# Sequence changes in a nanobody against a DUF218 domain-containing protein

The starting design is a 123-residue nanobody that sits, mainly through CDR2 and CDR3, against a DUF218 domain-containing protein from unclassified Candidatus Omnitrophota. All structures and binding outcomes here are computed, and none comes from an assay.

Target sequence: MQDTVSHAEAAVVLSGLPTSRAFAARDLYRRGIVDAIWVIPEPVAKIEGEMVGDEIFAELIRLRLVDPSAEQWARRLLVAMGVPSDKIVVLPAPAHGTINEARQVRQVFHGRLPERLVLITSKSASRRARYIFRRVFQRDDVEILSYPTPYDPFEAGRWWTAPRNALTVVTEYEKLLINVLTLAMGS

Starting nanobody sequence: QVQLVETGGGLVQAGGSLRLSCAASGSTFSRYDMGWFRQAPGKEREFVATIFSNGVATYYADSVKGRFTISRDNGKNMVYLQMHSLKPEDTAIYYCAASRGFSPMAEDSYKYWGQGTQVTVSS

Folding the sequences together gives this model.
Amino acid sequence: MQDTVSHAEAAVVLSGLPTSRAFAARDLYRRGIVDAIWVIPEPVAKIEGEMVGDEIFAELIRLRLVDPSAEQWARRLLVAMGVPSDKIVVLPAPAHGTINEARQVRQVFHGRLPERLVLITSKSASRRARYIFRRVFQRDDVEILSYPTPYDPFEAGRWWTAPRNALTVVTEYEKLLINVLTLAMGS
Amino acid sequence: QVQLVETGGGLVQAGGSLRLSCAASGSTFSRYDMGWFRQAPGKEREFVATIFSNGVATYYADSVKGRFTISRDNGKNMVYLQMHSLKPEDTAIYYCAASRGFSPMAEDSYKYWGQGTQVTVSS
Repeated sequence: MQDTVSHAEAAVVLSGLPTSRAFAARDLYRRGIVDAIWVIPEPVAKIEGEMVGDEIFAELIRLRLVDPSAEQWARRLLVAMGVPSDKIVVLPAPAHGTINEARQVRQVFHGRLPERLVLITSKSASRRARYIFRRVFQRDDVEILSYPTPYDPFEAGRWWTAPRNALTVVTEYEKLLINVLTLAMGS
Repeated sequence: QVQLVETGGGLVQAGGSLRLSCAASGSTFSRYDMGWFRQAPGKEREFVATIFSNGVATYYADSVKGRFTISRDNGKNMVYLQMHSLKPEDTAIYYCAASRGFSPMAEDSYKYWGQGTQVTVSS
């Protein structure tokens, strides 16, 4: 294991798999690797389609703790997991497709480009997202780093091979999210 | 280095409107995200609104969303906060601030601050 720590001014959470990507972004923030988390908003239909088959998210819906049509789900998760809300910036509009996501991020950073930018994606999309961002930013002095989320839904299912321990871990996260969301939504 | 001066504060009845102005001097204004913060007596300073340097994105605290509008005029080096439907809980000193950071809603991202202007909303 290499113990080299690098710092980036921001992580960008690309659209898709908002639960698994939010956990990855929280990890980077907690470790001090990034100072800010920028979130590309999900269209409602895309969130519903990508959340199908996520047993944790399905359980949260059953408990009426999550509205699957709610916008900015990744932001809501990050706040619930202890990331200060003022360190989370939601971009103004969804961008359909990775090229359009990169163009929107570049436009928003206009005039204050970071030295390093971390992309948070799924494992399957990580190489393509890094390539596209490097092309879009090719005339900028910005280092594009890729951080594929370790919380891929397939790997979340591996906790099921020891179901009592896995259910305990999932239940503790569900209880934590329930408590934090209840307090955040207030009266 | 940027110097910021707020104007337009005053006393207004609940339901009324005010427009705050922030004049910037010094460094190139167009390179900064600009924000408004406020501090009520005995409370911590809180975020109100921010506008990005290119004017494309704006962000608001939930408590003012729909009632306040931030805008900027890069030609005049001005930032404005148009406040409508004012409530007594909007009473505070309002500060203009400038940032080049990556957390434009976070107070610690802002390096340059004005001296503030008092807004008082009577019931």

Numbering is sequential along each chain, and residues belong to the binder unless marked as the target's. F102 rests against target E9, F109, R112 and P114, while its backbone hydrogen-bonds to target W38. F52 covers target W38 and V108, and Y59, P104 and M105 gather around target V89. Salt bridges join D33 to target R112 and D108 to target K87. Each step is compared with the parent sequence, the best design up to that point.

Step 1. The predicted effect of V56→A, G101→S and K111→E is, in a word, neutral. Position 56 stays at the fringe of the interface, and position 111 has no lasting target contact with either charge. S101 keeps the hydrogen bond to target R112, which uses the binder's backbone. The changes are not kept.

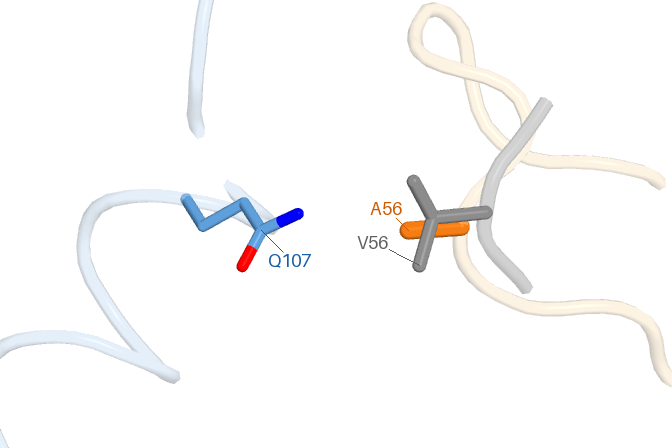
V56→A beside target Q107, with the old side chain gray, the new one orange and the target blue. Throughout, dashed lines are the polar contacts of just the one model drawn; the discussion ignores those that don't recur across predictions.

Step 2. Carrying F52→D and M105→V, the binder is predicted to attach far less firmly. No reliable pose emerges, so the cause must be inferred. Aspartate brings charge to the nonpolar target W38 and V108, while valine may lack methionine's reach to target D86 and V89. Both changes are dropped.

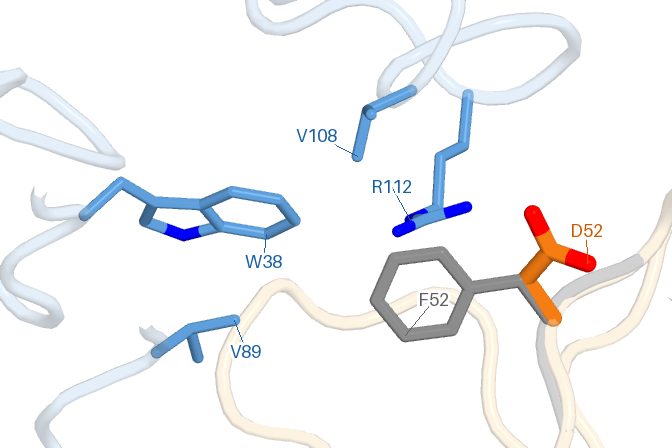
F52→D, overlaid on the parent's pose, near target W38, V89, V108 and R112.

Step 3. For the D33→Y, F102→L and S103→F variant, we expect much weaker binding than the parent's. Its placement is uncertain. The changes remove the salt bridge to target R112, shrink a central packing residue and add bulk near target D86 and K87. Any of these could contribute, and the parent stands.

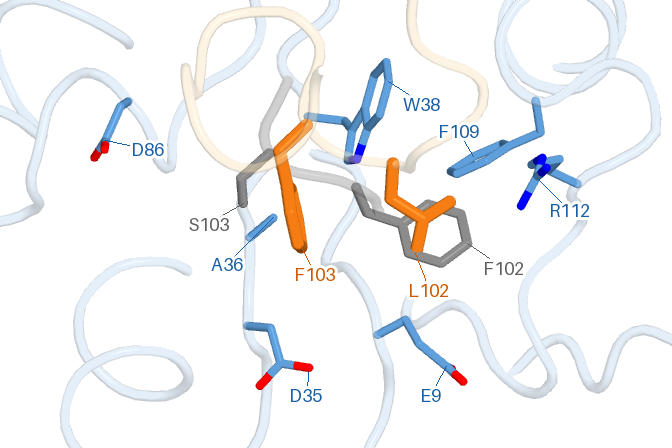
F102→L and S103→F among target E9, W38, D86, F109 and R112.

Step 4. With N54→K, Y59→V and S103→N, affinity is estimated to be far lower than the parent's. In the parent, N54 and Y59 hydrogen-bond to the backbone of target Q107 and V90, respectively, and Y59 also lies against target V89. The replacements may disrupt these contacts, though there is no dependable structure to check. None is retained.

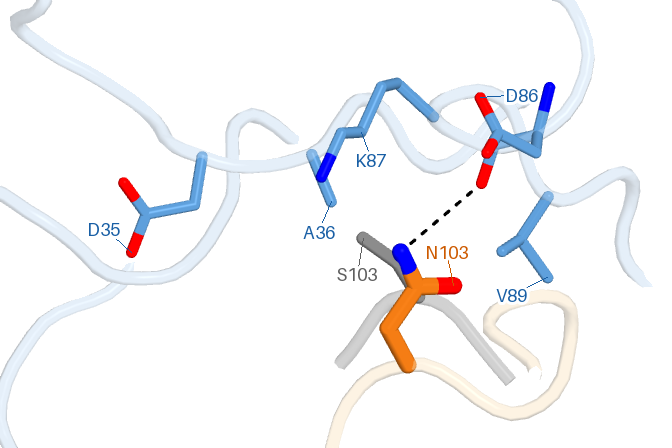
S103→N near target D35, A36, D86, K87 and V89.

Step 5. The prediction for P104→T is, in short, much worse. This change alone leaves the binder without a well-defined pose and is discarded. Proline lies against target V89, so threonine may put a hydroxyl where a nonpolar surface is preferred, or alter the shape of CDR3.

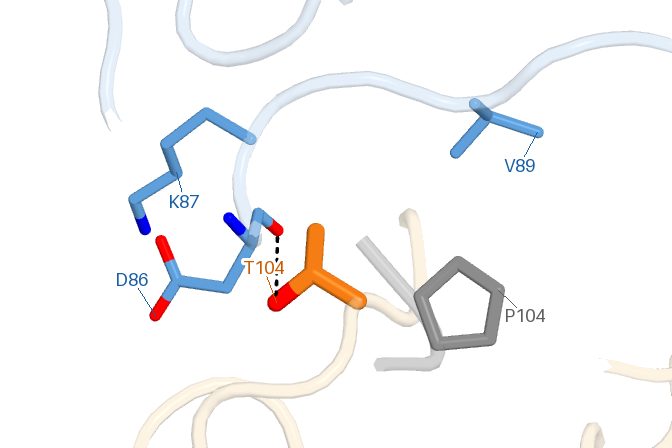
P104→T beside target D86, K87 and V89.

Step 6. Carrying N54→I, S103→A and A106→L, the binder is expected to hold the target much less firmly. Isoleucine has no polar side chain to offer the backbone of target Q107, and leucine may crowd target D86 and K87, where A106 fits. With the pose unresolved, these remain possibilities. The parent is unchanged.

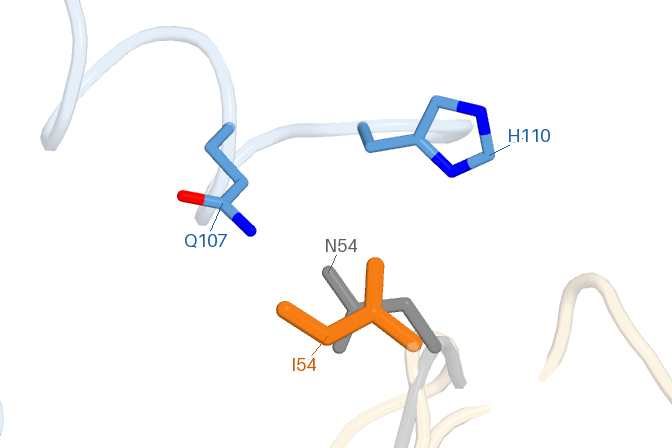
N54→I, overlaid on the parent's pose, near target Q107 and H110.

Step 7. For the R31→T, V56→A and S103→A variant, we expect stronger binding than the parent's. A103 settles against target K87, which serine only grazes, plausibly because a methyl group suits lysine's hydrocarbon stem. T31 gains a glancing contact with target G111, and A56 remains peripheral. No change is isolated, and both alanines appear earlier in combinations that bring no gain. This variant becomes the parent sequence.

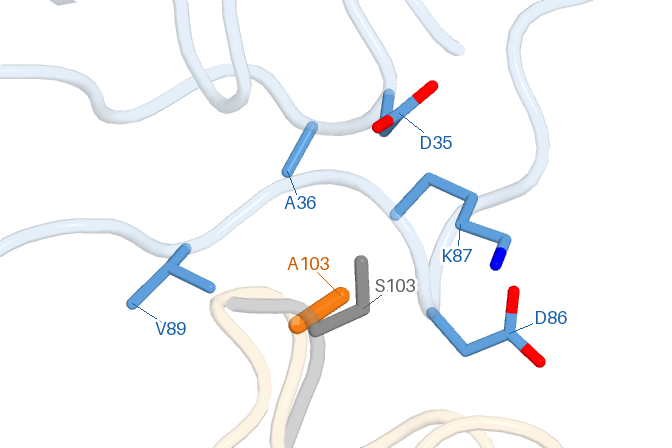
S103→A near target D35, A36, D86, K87 and V89.

Step 8. The Y59→Q variant's affinity is estimated to be lower than the parent's. Glutamine still meets target V89 and hydrogen-bonds to the backbone of target V90, but no longer packs against the latter. F102 also loses its packing with target W38. The hydrogen bond apparently cannot substitute for the ring, and tyrosine stays.

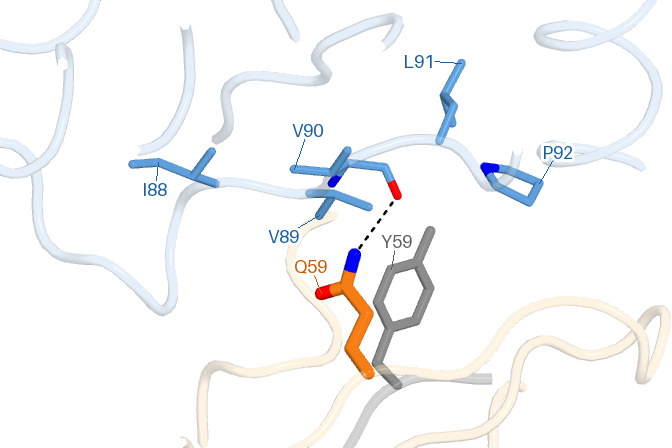
Y59→Q alongside target I88 through P92.

Step 9. Taken together, R100→Y, G101→K and A103→V are predicted to be far worse. The variant cannot be placed with confidence and is set aside. The changes may disturb the hydrogen bonds from R100 to target G111 and from G101 to target R112, or overfill the space beside target K87.

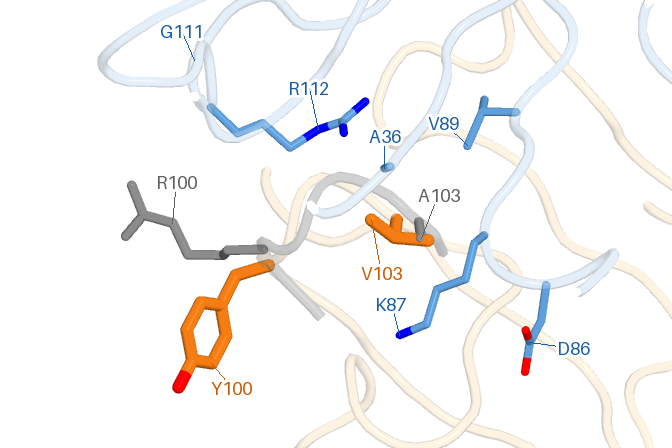
A103→V and R100→Y with target D86, K87, G111 and R112.

Step 10. Carrying F52→D, A57→Y and R100→Q, the binder is predicted to attach less firmly. D52 loses target W38 and only brushes target V108, while Q100 gives up the hydrogen bond to target G111. Y57 reaches target V108 as well as P92, perhaps replacing some of the lost nonpolar contact. The parent is retained.

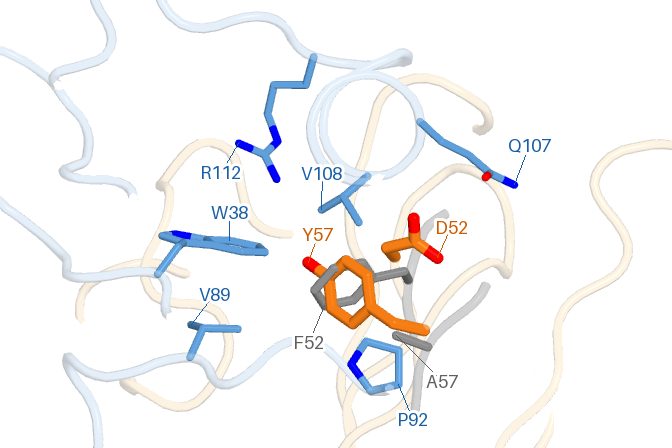
A57→Y and F52→D near target W38, P92, Q107 and V108.

Step 11. For the Y59→S variant, we expect far weaker binding than the parent's. Serine holds no stable target contact, and F102 again loses its packing with target W38. The short side chain probably cannot reach target V89 and V90, which glutamine still does. The change is rejected.

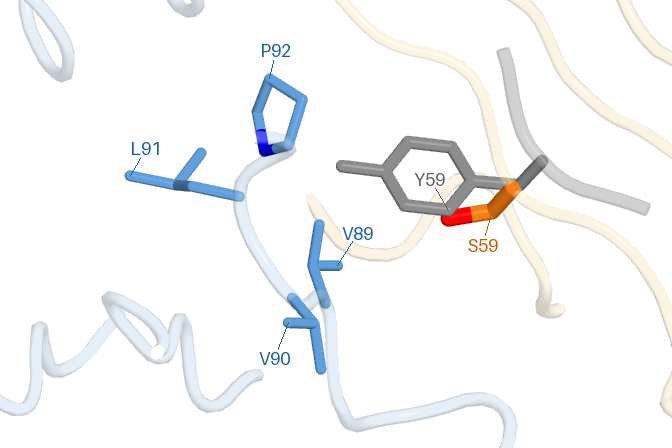
Y59→S alongside target V89 through P92.

Step 12. The F52→L variant's affinity is estimated to be higher than the parent's. Leucine keeps the contacts with target W38 and V108, and P104 now meets target W38 too, although D33, Y59 and F102 each lose some packing. A smaller, still nonpolar side chain may let the surfaces fit better, but the contacts do not fully explain the gain. L52 joins the parent sequence.

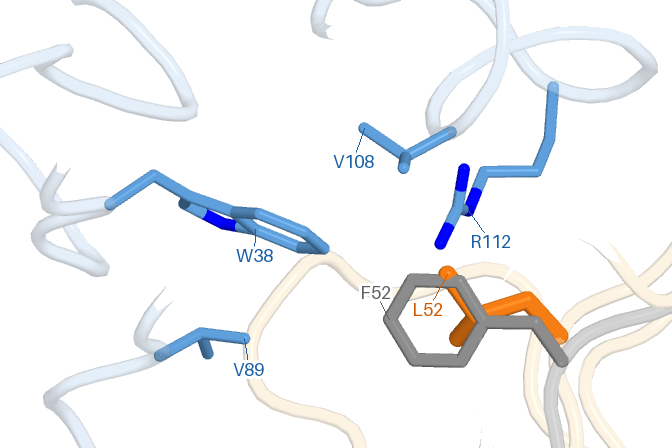
F52→L among target W38, V89, V108 and R112.

Step 13. The predicted result of D33→F and P104→I is, in a word, better. F33 trades the salt bridge for packing against target R112, possibly a cation–π interaction. I104 preserves the contacts with target W38 and V89, suggesting that threonine's polarity matters more in step 5 than the loss of proline. N54 gains a hydrogen bond to the backbone of target H110, and L52 loses target W38. R100 takes over the backbone hydrogen bond to target R112 from G101, despite bringing like charges close. Both changes are carried forward, with their separate contributions unknown.

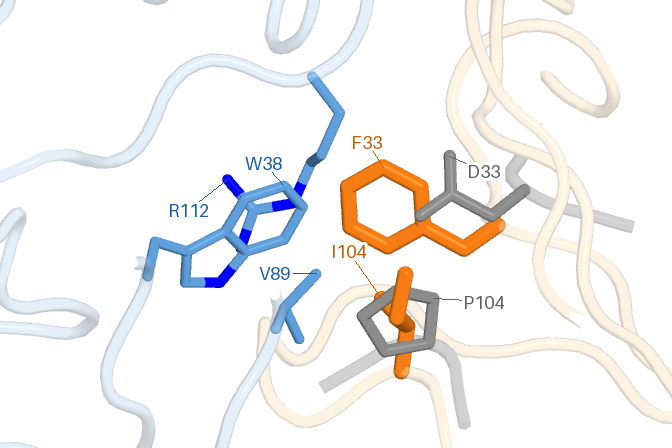
P104→I and D33→F with target W38, V89 and R112.

Step 14. Carrying S30→N, Y59→F and F102→L, the binder is expected to attach less firmly. L102 keeps its backbone hydrogen bond but loses packing against target W38, R112 and P114, suggesting that leucine is too small for this site. F59 lacks the hydroxyl that bonds to target V90, and position 30 remains marginal. None of the changes is kept.

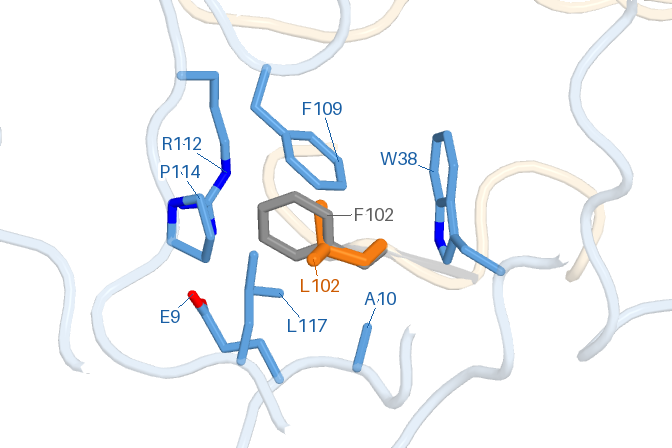
F102→L among target E9, A10, W38, F109, R112 and P114.

Step 15. For the S30→T and Y59→F variant, we expect binding on par with the parent's. F59 loses the hydrogen bond but lies against target V89 and P92, while T30 only skims target G111. The hydroxyl at 59 thus seems dispensable, which points to F102→L as the likelier cause of the decline in step 14. The parent stands.

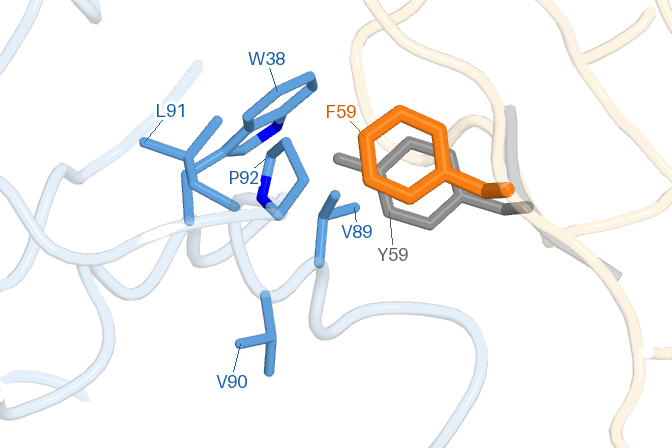
Y59→F near target W38, V89, V90 and P92.

The best design overall comes from step 13 and carries R31→T, D33→F, F52→L, V56→A, S103→A and P104→I. It is predicted to bind far better than the starting design, with a confidently modelled interface.

Final nanobody sequence: QVQLVETGGGLVQAGGSLRLSCAASGSTFSTYFMGWFRQAPGKEREFVATILSNGAATYYADSVKGRFTISRDNGKNMVYLQMHSLKPEDTAIYYCAASRGFAIMAEDSYKYWGQGTQVTVSS

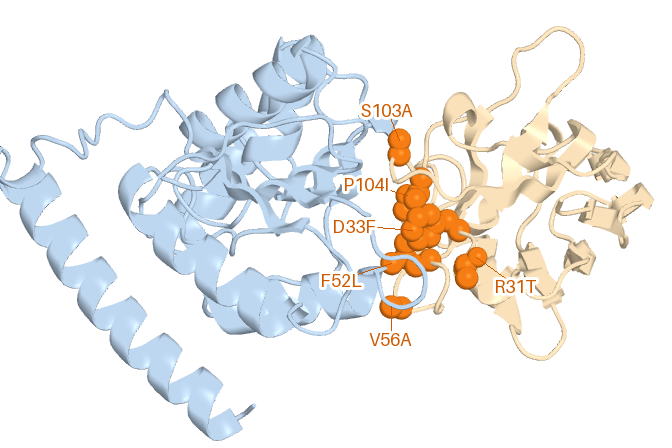
The final complex, with the target pale blue, the binder pale orange and side chains that differ from the start as orange spheres.

The predictions favor nonpolar coverage of target W38, V89, V108 and F109. The clearest preferences are leucine at 52 and an aromatic ring at 59. Combined changes also support phenylalanine at 102, isoleucine at 104, phenylalanine at 33 against target R112, and a small alanine at 103 against target K87. Around this core, the favored design has S53 and N54 hydrogen-bonding to the target backbone and D108 paired with target K87. The predictions disfavor serine or glutamine at 59 and threonine at 104. Less certainly, because these changes never occur alone, they also disfavor aspartate at 52, leucine at 102 and larger side chains at 103.